# Recognition of a bacterial flavin reductase domain by a helical minibinder

The target is a bacterial FMN-binding protein with a flavin reductase domain. The site considered here spans helices, strands and loops, mixing small polar residues with arginines and patches of nonpolar surface. The binder is a helical miniprotein of 87 residues. All structures and binding outcomes described are computational predictions, and none comes from an experiment.

Target sequence: MSLSGTAIEPSRFREALGHYASGITVVASQVDGEPIGFTCQSFHSVSMSPPLVSFSVMASSGSYPGIRRAGRFVVNILSDEQVAISNQFARSGTDKWHGVEWRESPLGNPIIAGSLHWLDCEIHAEHAAGDHLIVIGEVKALDLQDALATQPLLYFKGQYRSIAAHDAA

Starting binder sequence: GPLTNKEIYQISGKILYDFVAEDLNFSPEVKKEFDEKYEGFMKFLEDNGEDFAKAHKAFEEFKMFVEDNASPEDLGKYFYFMIQFFN

Predicted starting complex, target first:
């Protein structure tokens, strides 16, 4: 328990957060024919009416300024077959889109082939929160892309995980 | 009030520097070079930190140093950190 005046140690904070299992997404947009995207773990639902979702992004993000200029993005929910995609969109200084198959969403955003589901959004709001921005998107279109056999990519304690076949049965 | 662009990159750099110092296993020689890169980055921001393009490019180069020098094991820790906290 932290006492008054005691700071939370960063490594302990990161460890604690790693115990909260999550899915993995790629948040993507397109500006002047150039696709932009990044791997994002912080995807959450926000509202039913209107249908809102959120993600958090570092204020120093290299990807978000282009997404903000576009005013729109698609959330690609990754499958357990897409570890390589997840790593690729997390790397610095590379062509993140090399070898990546994608098609345009109704709003013109990159839907990545093989993702389970996509949510096509307009930026609704943006809120500063410490060293991050919380970005709210209003969902304008969505669809299940790969409905059969494919399992979600999961993240737990710093490692990619998948749903065990026994539990799915 | 709101953070300036310079302050955002100073914070980002400090967070990454502390993560590397706490969680990765650089050799003493690589650690010394990393400390010098951090110091140079922070100095660069004093004069250039309000120029988004310049600050961003400098921060990308700082991150690339970590990615280029981390062991395979440490690179896994690094990407987890980046996916969860930076993007």
């Amino acid at each position: 328990m932290s006492l008054s005046g005691t700071a939370i140690e960063p490594s302990r904070f990161r460890e604690a957060l790693g115990h909260y299992a999550s899915g993995i997404t790629v948040v993507a947009s397109q500006v002047d024919g150039e696709p932009i995207g990044f791997t994002c773990q912080s995807f959450h639902s926000v509202s039913m009416s209107p249908p809102l979702v959120s993600f958090s992004v570092m204020a120093s993000s290299g990807s978000y300024p282009g997404i903000r200029r576009a005013g729109r993005f698609v959330v690609n929910i990754l499958s357990d077959e897409q570890v390589a995609i997840s790593n690729q969109f997390a790397r610095s200084g590379t062509d993140k889109w090399h070898g990546v198959e994608w098609r345009e969403s109704p709003l013109g955003n990159p839907i990545i082939a093989g993702s389970l589901h996509w949510l096509d959004c307009e930026i609704h709001a943006e809120h500063a929160a410490g060293d991050h921005l919380i970005v709210i998107g209003e969902v304008k279109a969505l669809d299940l892309q790969d409905a059969l056999a494919t399992q979600p990519l999961l993240y737990f304690k710093g490692q990619y995980r998948s749903i065990a076949a026994h539990d799915a049965a | 009030g709101p953070l300036t662009n310079k302050e955002i990159y100073q914070i980002s750099g400090k967070i990454l520097y502390d993560f590397v110092a706490e969680d990765l296993n650089f050799s003493p020689e690589v650690k010394k070079e990393f400390d010098e890169k951090y110091e140079g980055f922070m100095k660069f921001l004093e004069d250039n930190g309000e120029d988004f393009a310049k600050a961003h490019k400098a921060f990308e180069e700082f991150k690339m140093f970590v990615e280029d020098n981390a062991s395979p094991e440490d690179l896994g820790k690094y990407f987890y950190f980046m996916i969860q906290f930076f993007n």

In the starting model, binder helix 1 reaches target Ala59, Ser60 and Arg14, while helix 3 meets target Gly62, Pro65, Arg91 and Ser92. Helix 4 lays mostly aromatic side chains against a surface that includes target Leu17, Met58, Ala90 and Tyr155. Each candidate is made from, and compared with, the baseline, meaning the best design so far.

## Around target Ser60 and the neighbouring contacts

For I8M, predicted binding to the target is steady. In helix 1, binder Ile8 rests against target Ala59 and Ser60, whereas the unbranched methionine touches only Ala59. The lost contact appears to matter little, and the starting design remains the baseline.

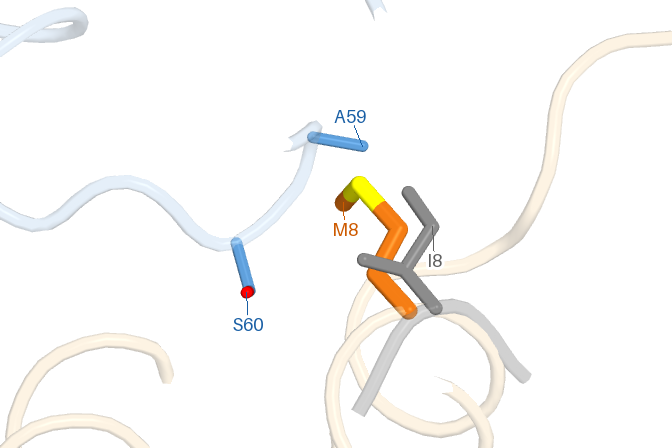
I8M is shown beside target Ala59 and Ser60, with the old side chain gray, the new one orange and target residues blue. These views use one predicted model apiece and draw its polar contacts as dashes; the text counts only contacts that most of the models share.

The edits S12N and E67L modify the binder together, and its predicted affinity falls. Binder Asn12 keeps the hydrogen bond from helix 1 to target Ser60 and adds contact with Met58. On helix 3, leucine cannot reproduce the salt bridge from binder Glu67 to target Arg91 or its hydrogen bonds to Ser92, and it finds no lasting partner. That loss is a plausible cause, but the edits are not separated. Neither is kept.

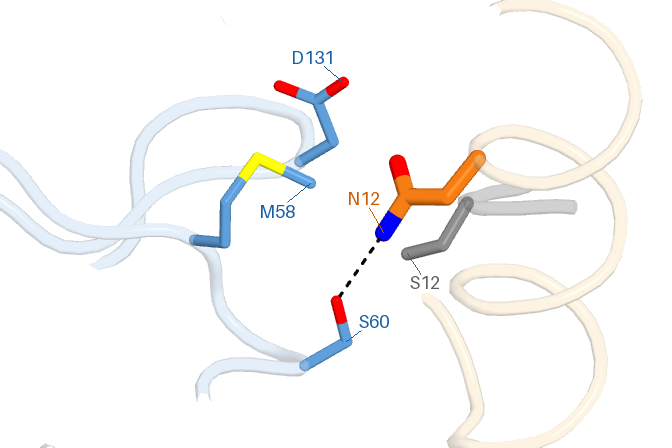
S12N is shown with target Met58, Ser60 and Asp131.

Calculations indicate that S12W with I83L strongly disfavors complex formation. In the baseline, binder Ser12 hydrogen-bonds to target Ser60, and binder Ile83 on helix 4 sits among target Thr39, Ala90 and Tyr155. The candidate cannot be placed reliably on the target, so its contacts are unknown. Tryptophan may crowd the loop, or leucine's different branching may fit poorly. Both edits are dropped.

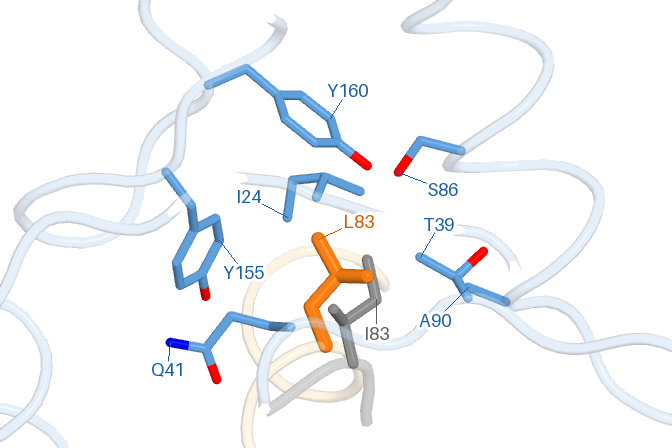
I83L is shown amid target residues including Thr39, Ala90 and Tyr155.

## Along binder helix 4

The binder with F52L and F81Y is predicted to match the baseline. On helix 3, the smaller Leu52 loses the contact with target Pro65. On helix 4, Tyr81 lies against target Arg14 as phenylalanine does, consistent with the ring being preserved. The Pro65 contact seems dispensable, and the baseline is unchanged.

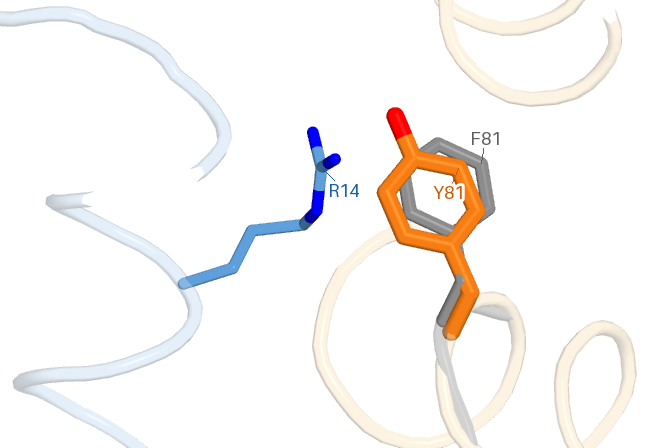
F81Y is shown next to target Arg14.

For Q84I, computed binding stays about level. Binder Gln84 only grazes target Leu17, Gly18 and Gln41, while isoleucine settles against Gln41 and Tyr155. A branched nonpolar side chain appears to fit here, but the closer packing brings no clear gain and the edit is not retained.

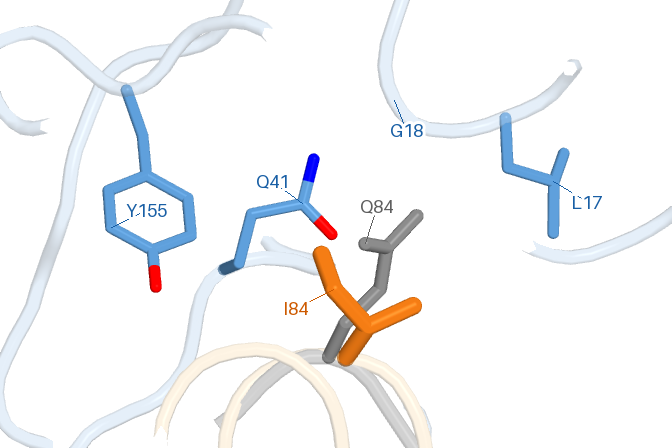
Q84I is shown with target Leu17, Gly18, Gln41 and Tyr155.

With E67H and F85L, the binder's predicted affinity holds steady. Binder His67 touches target Arg91 but gives up the salt bridge and the hydrogen bonds to target Ser92. Binder Leu85 loses target Leu17, keeping the Arg14 contact and its own backbone hydrogen bond to His132. New hydrogen bonds may compensate, from binder Glu60 and Lys63 to target Ser92 and from binder Gln84 to the backbone of target Arg14. The baseline stands.

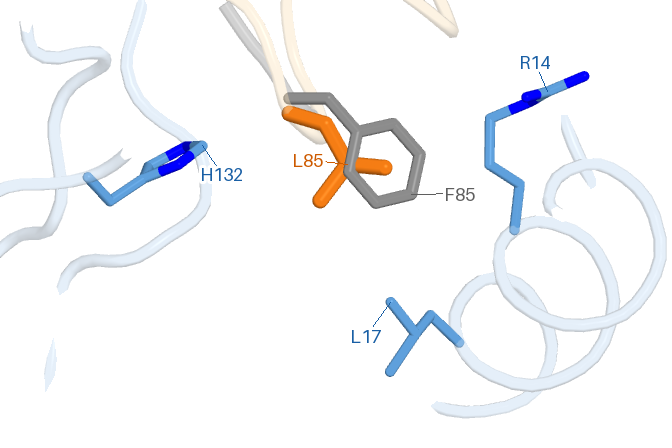
F85L is shown with target Arg14, Leu17 and His132.

Calculations indicate that E22Q with F86D is neutral toward complex formation. In helix 1, binder Glu22 only brushes target Ser11, whereas Gln22 hydrogen-bonds to target Glu9. Binder Asp86 trades phenylalanine's packing on target Met58 for contacts with Cys40 and Ser56, hydrogen bonds to Ser42 and the Gln41 backbone, and a backbone pairing with Met58. The cost of stripping water from a carboxylate may offset these additions. Neither edit is carried forward.

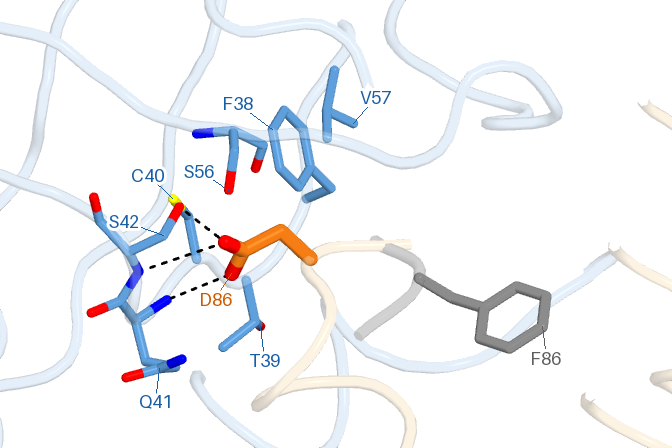
F86D is shown near target Cys40, Gln41, Ser42 and Ser56, with the old binder laid onto the new pose.

The binder with F79Q and I83W is predicted to underperform the baseline. Binder Phe79 ordinarily covers target Ala90 and Arg91, one helical turn from binder Ile83, which also meets Ala90. No trustworthy arrangement of the complex emerges for this candidate. A polar glutamine could weaken the nonpolar patch and tryptophan could overfill it, but either explanation is conjecture. The pair is set aside.

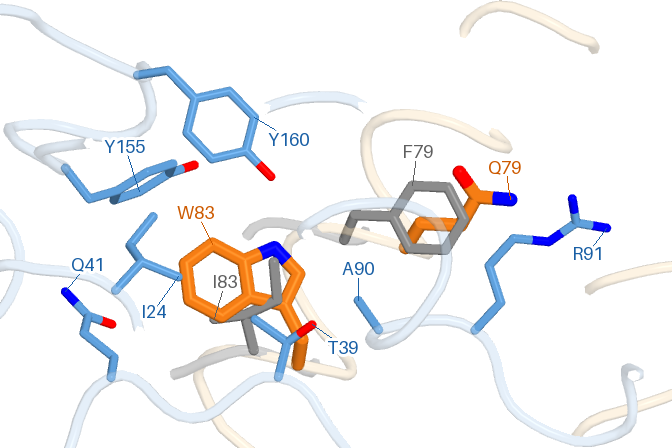
I83W and F79Q are shown with target residues including Thr39, Ala90, Arg91 and Tyr155.

## The target's Ser60 loop and Tyr155 patch

For Y9F, predicted binding is higher. Binder residue 9, in helix 1, touches target Ser60 with or without its hydroxyl. The differences appear on helix 3, where binder Phe52 gains contact with target Ser60 and binder His56 hydrogen-bonds to the backbone of target Gly62. Removing the hydroxyl may let these helices settle better against the loop. Y9F enters the baseline.

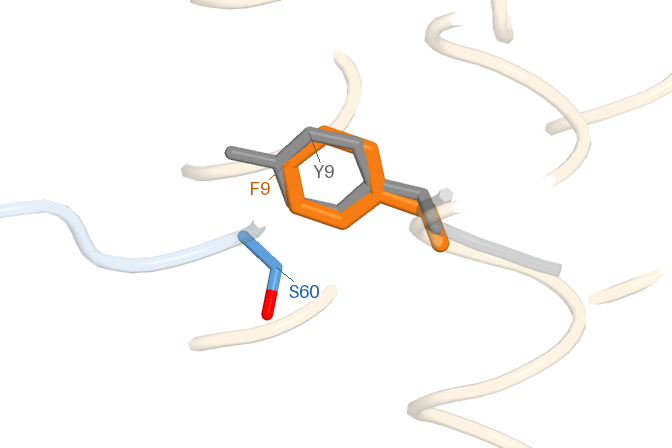
Y9F is shown beside target Ser60.

The edit F52Y adds a hydroxyl to helix 3, and the binder's modelled affinity falls. Binder Tyr52 keeps target Pro65 but exchanges packing against Ser60 for a hydrogen bond to the Ser61 backbone. The longer side chain may be awkward to accommodate, at a cost the new bond does not repay. Phe52 stays.

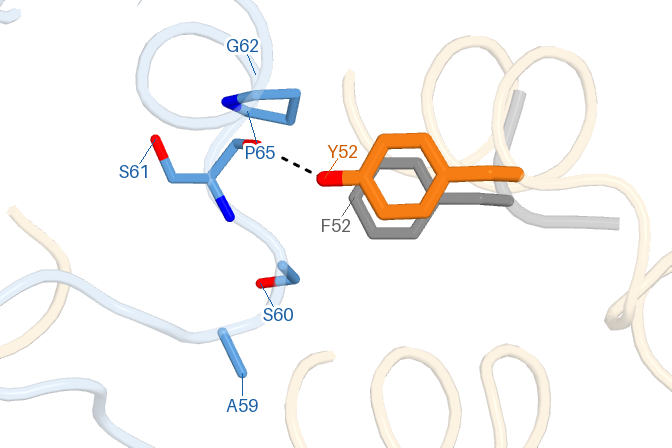
F52Y is shown with target residues including Ser60, Ser61 and Pro65.

Calculations indicate that Y80S leaves complex formation about as favorable as before. On helix 4, binder Tyr80 lies against target Tyr155 and Gly158. Serine keeps the Gly158 contact and hydrogen-bonds to Tyr155, so a polar interaction may be standing in for ring packing. The edit is not adopted.

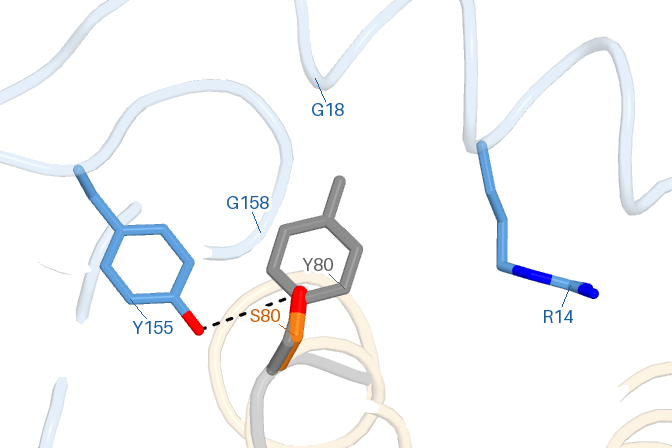
Y80S is shown with target Arg14, Gly18, Tyr155 and Gly158.

The binder with F59L is predicted to outbind the baseline. Binder residue 59, on helix 3, scarcely reaches target Ser60 in either form, so its direct contacts do not explain the gain. The binder's terminal Asn87 does acquire a backbone-to-backbone hydrogen bond with target Met58, which suggests an indirect adjustment of the fit. F59L joins Y9F in the baseline.

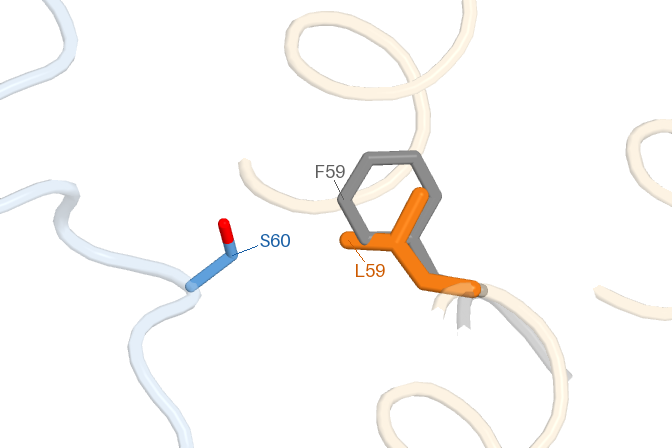
F59L is shown with target Ser60.

For I8E, expected binding is steady. Like methionine earlier, binder Glu8 keeps target Ala59 and loses Ser60. Elsewhere, binder Phe52 leaves target Ser60 and binder Phe19 meets target Arg14. Position 8 seems to tolerate even a charge, but the baseline retains isoleucine.

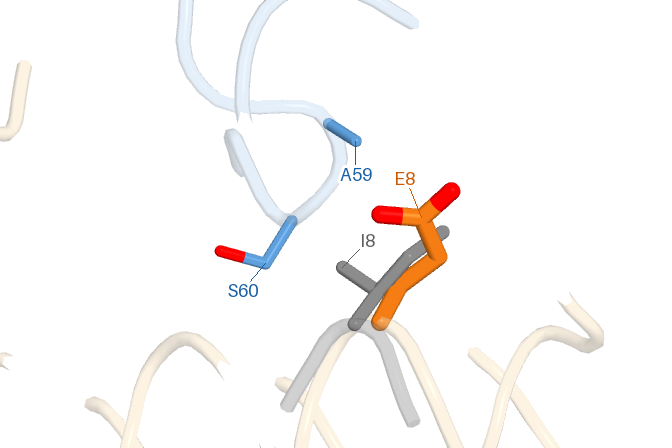
I8E is shown beside target Ala59 and Ser60.

Through F52S the binder loses a ring from helix 3, and its predicted affinity holds steady. Serine maintains neither of the contacts with target Ser60 and Pro65, and binder His56 loses its hydrogen bond to target Gly62. The contacts do not explain why this costs so little, and the result cautions against crediting the Y9F gain to the Phe52 and His56 interactions alone. The baseline is unchanged.

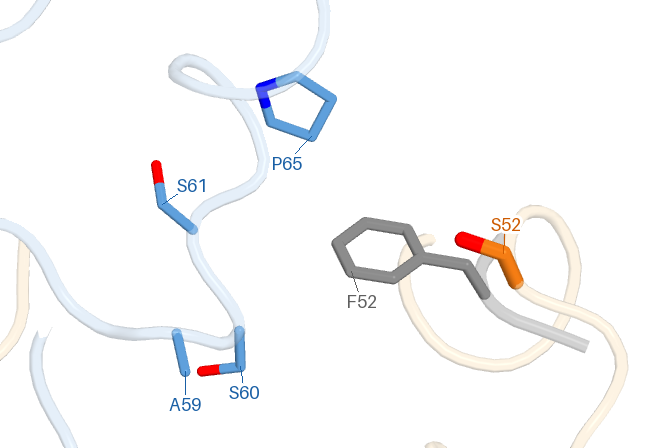
F52S is shown with target Ala59, Ser60, Ser61 and Pro65.

## Target Arg14 and the binder's C-terminal region

Calculations indicate that D23W disfavors complex formation. Binder Asp23, in helix 1, forms a salt bridge with target Arg14, whereas tryptophan only skims Ser11 and Arg14. Binder Glu60 also loses contact with target Ser92. The likeliest reason for the decline is that a charge pair disappears with no substantial packing to replace it. The edit is discarded.

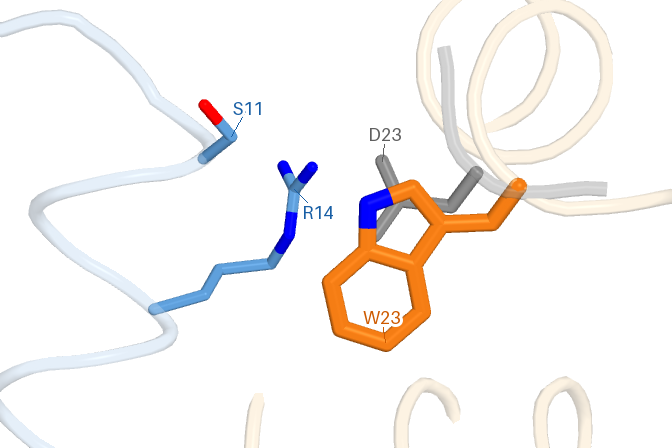
D23W is shown with target Ser11 and Arg14.

The binder with F85Y and N87D is computed to bind less well than the baseline. Binder Tyr85 retains target Arg14 and Leu17, and its backbone hydrogen-bonds to His132. Binder Asp87 still touches target Phe38, but its hydrogen bonds move from the backbones of Ser56 and Met58 to Ser61 and Ser63. Losing that attachment to the target backbone may be costly, although the added hydroxyl at position 85 could also contribute. Neither edit is kept.

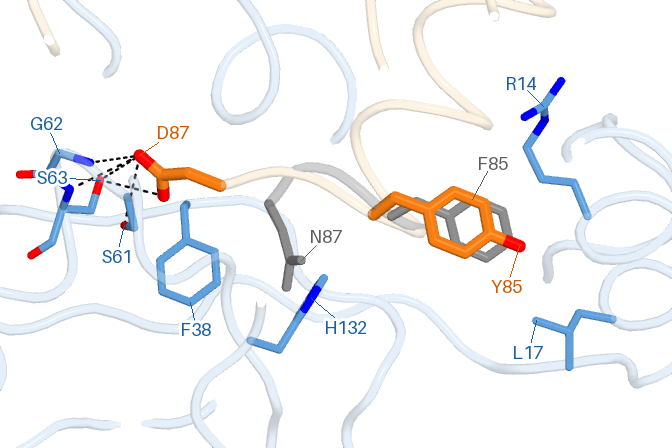
N87D and F85Y are shown with target residues including Arg14, Leu17, Phe38, Ser61, Ser63 and His132.

For F79L, modelled binding is higher. Binder Phe79 contacts target Ala90 and Arg91, while leucine rests on Ala90 and the target's own Asn87. Binder Glu67 now also packs against target Arg91, though binder Glu60 loses its contacts with target Ser92 and Gly93. A smaller nonpolar side chain may suit this target helix and leave more room around the arginine. F79L is carried forward.

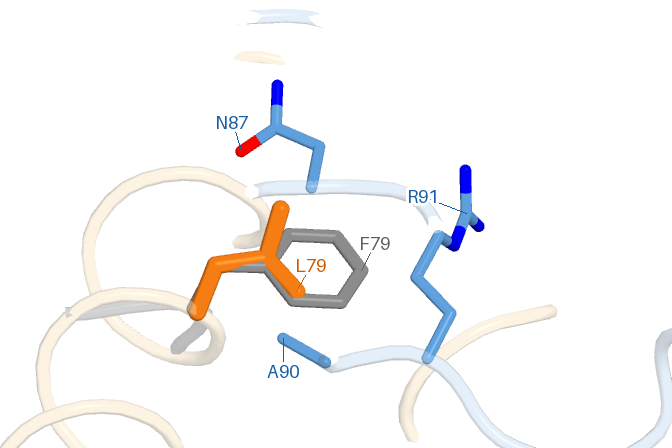
F79L is shown with target Asn87, Ala90 and Arg91.

The edits D23E and Q84V modify the binder together, and its predicted affinity rises. Binder Glu23 preserves the salt bridge to target Arg14 with a longer reach. Binder Val84 gives up the hydrogen bond that glutamine makes in this baseline to the backbone of target Leu17, keeps Gln41 and adds Tyr155. Isoleucine makes the same contacts in the starting design without benefit, so the gain cannot simply be assigned to valine. Both edits enter the baseline.

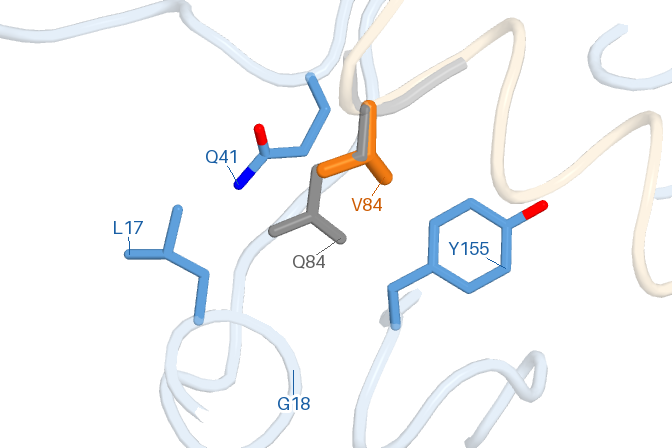
Q84V is shown with target Leu17, Gly18, Gln41 and Tyr155.

## The interface as a whole

The best design overall carries Y9F, D23E, F59L, F79L and Q84V. It is predicted to bind far better than the starting design, and its interface is modelled with confidence.

Final binder sequence: GPLTNKEIFQISGKILYDFVAEELNFSPEVKKEFDEKYEGFMKFLEDNGEDFAKAHKALEEFKMFVEDNASPEDLGKYLYFMIVFFN

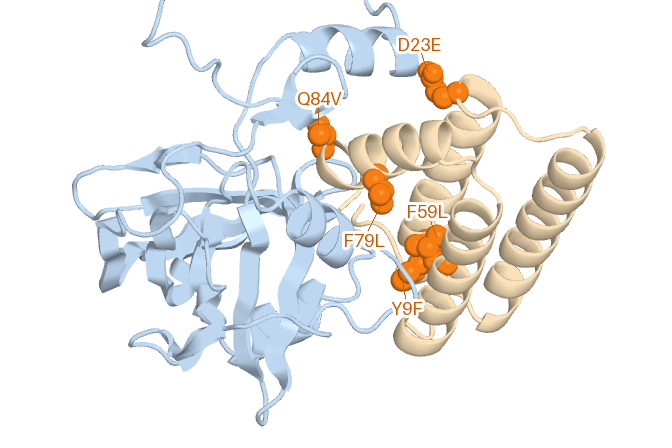
The final complex is shown with the target pale blue, the binder pale orange and the side chains that differ from the start as orange spheres.

The predictions favor a nonpolar face on binder helix 4, with medium-sized aliphatic side chains at Leu79, Ile83 and Val84 covering target Thr39, Gln41, Ala90 and Tyr155. They also favor an acidic residue at binder position 23, opposite target Arg14. Near the target's Ser60 loop, they prefer phenylalanine to tyrosine at binder position 9 and leucine to phenylalanine at 59, apparently for indirect reasons. The best design keeps a small hydrogen-bonding Ser12 against that loop, and Glu67 against target Arg91 and Ser92, although histidine at 67 is tolerated in one pairing.

Binder positions 8 and 80 accept quite different side chains, and position 52 accepts smaller ones. The predictions argue against tyrosine at 52 and tryptophan at 23. Less specifically, because the edits come in pairs, they discourage enlarging Ser12, replacing Ile83, placing leucine at 67 or glutamine at 79, and combining Tyr85 with Asp87. Additional hydrogen bonds alone are a poor guide on this surface, where the predictions favor modest changes of size and shape that preserve the charge pairing with target Arg14.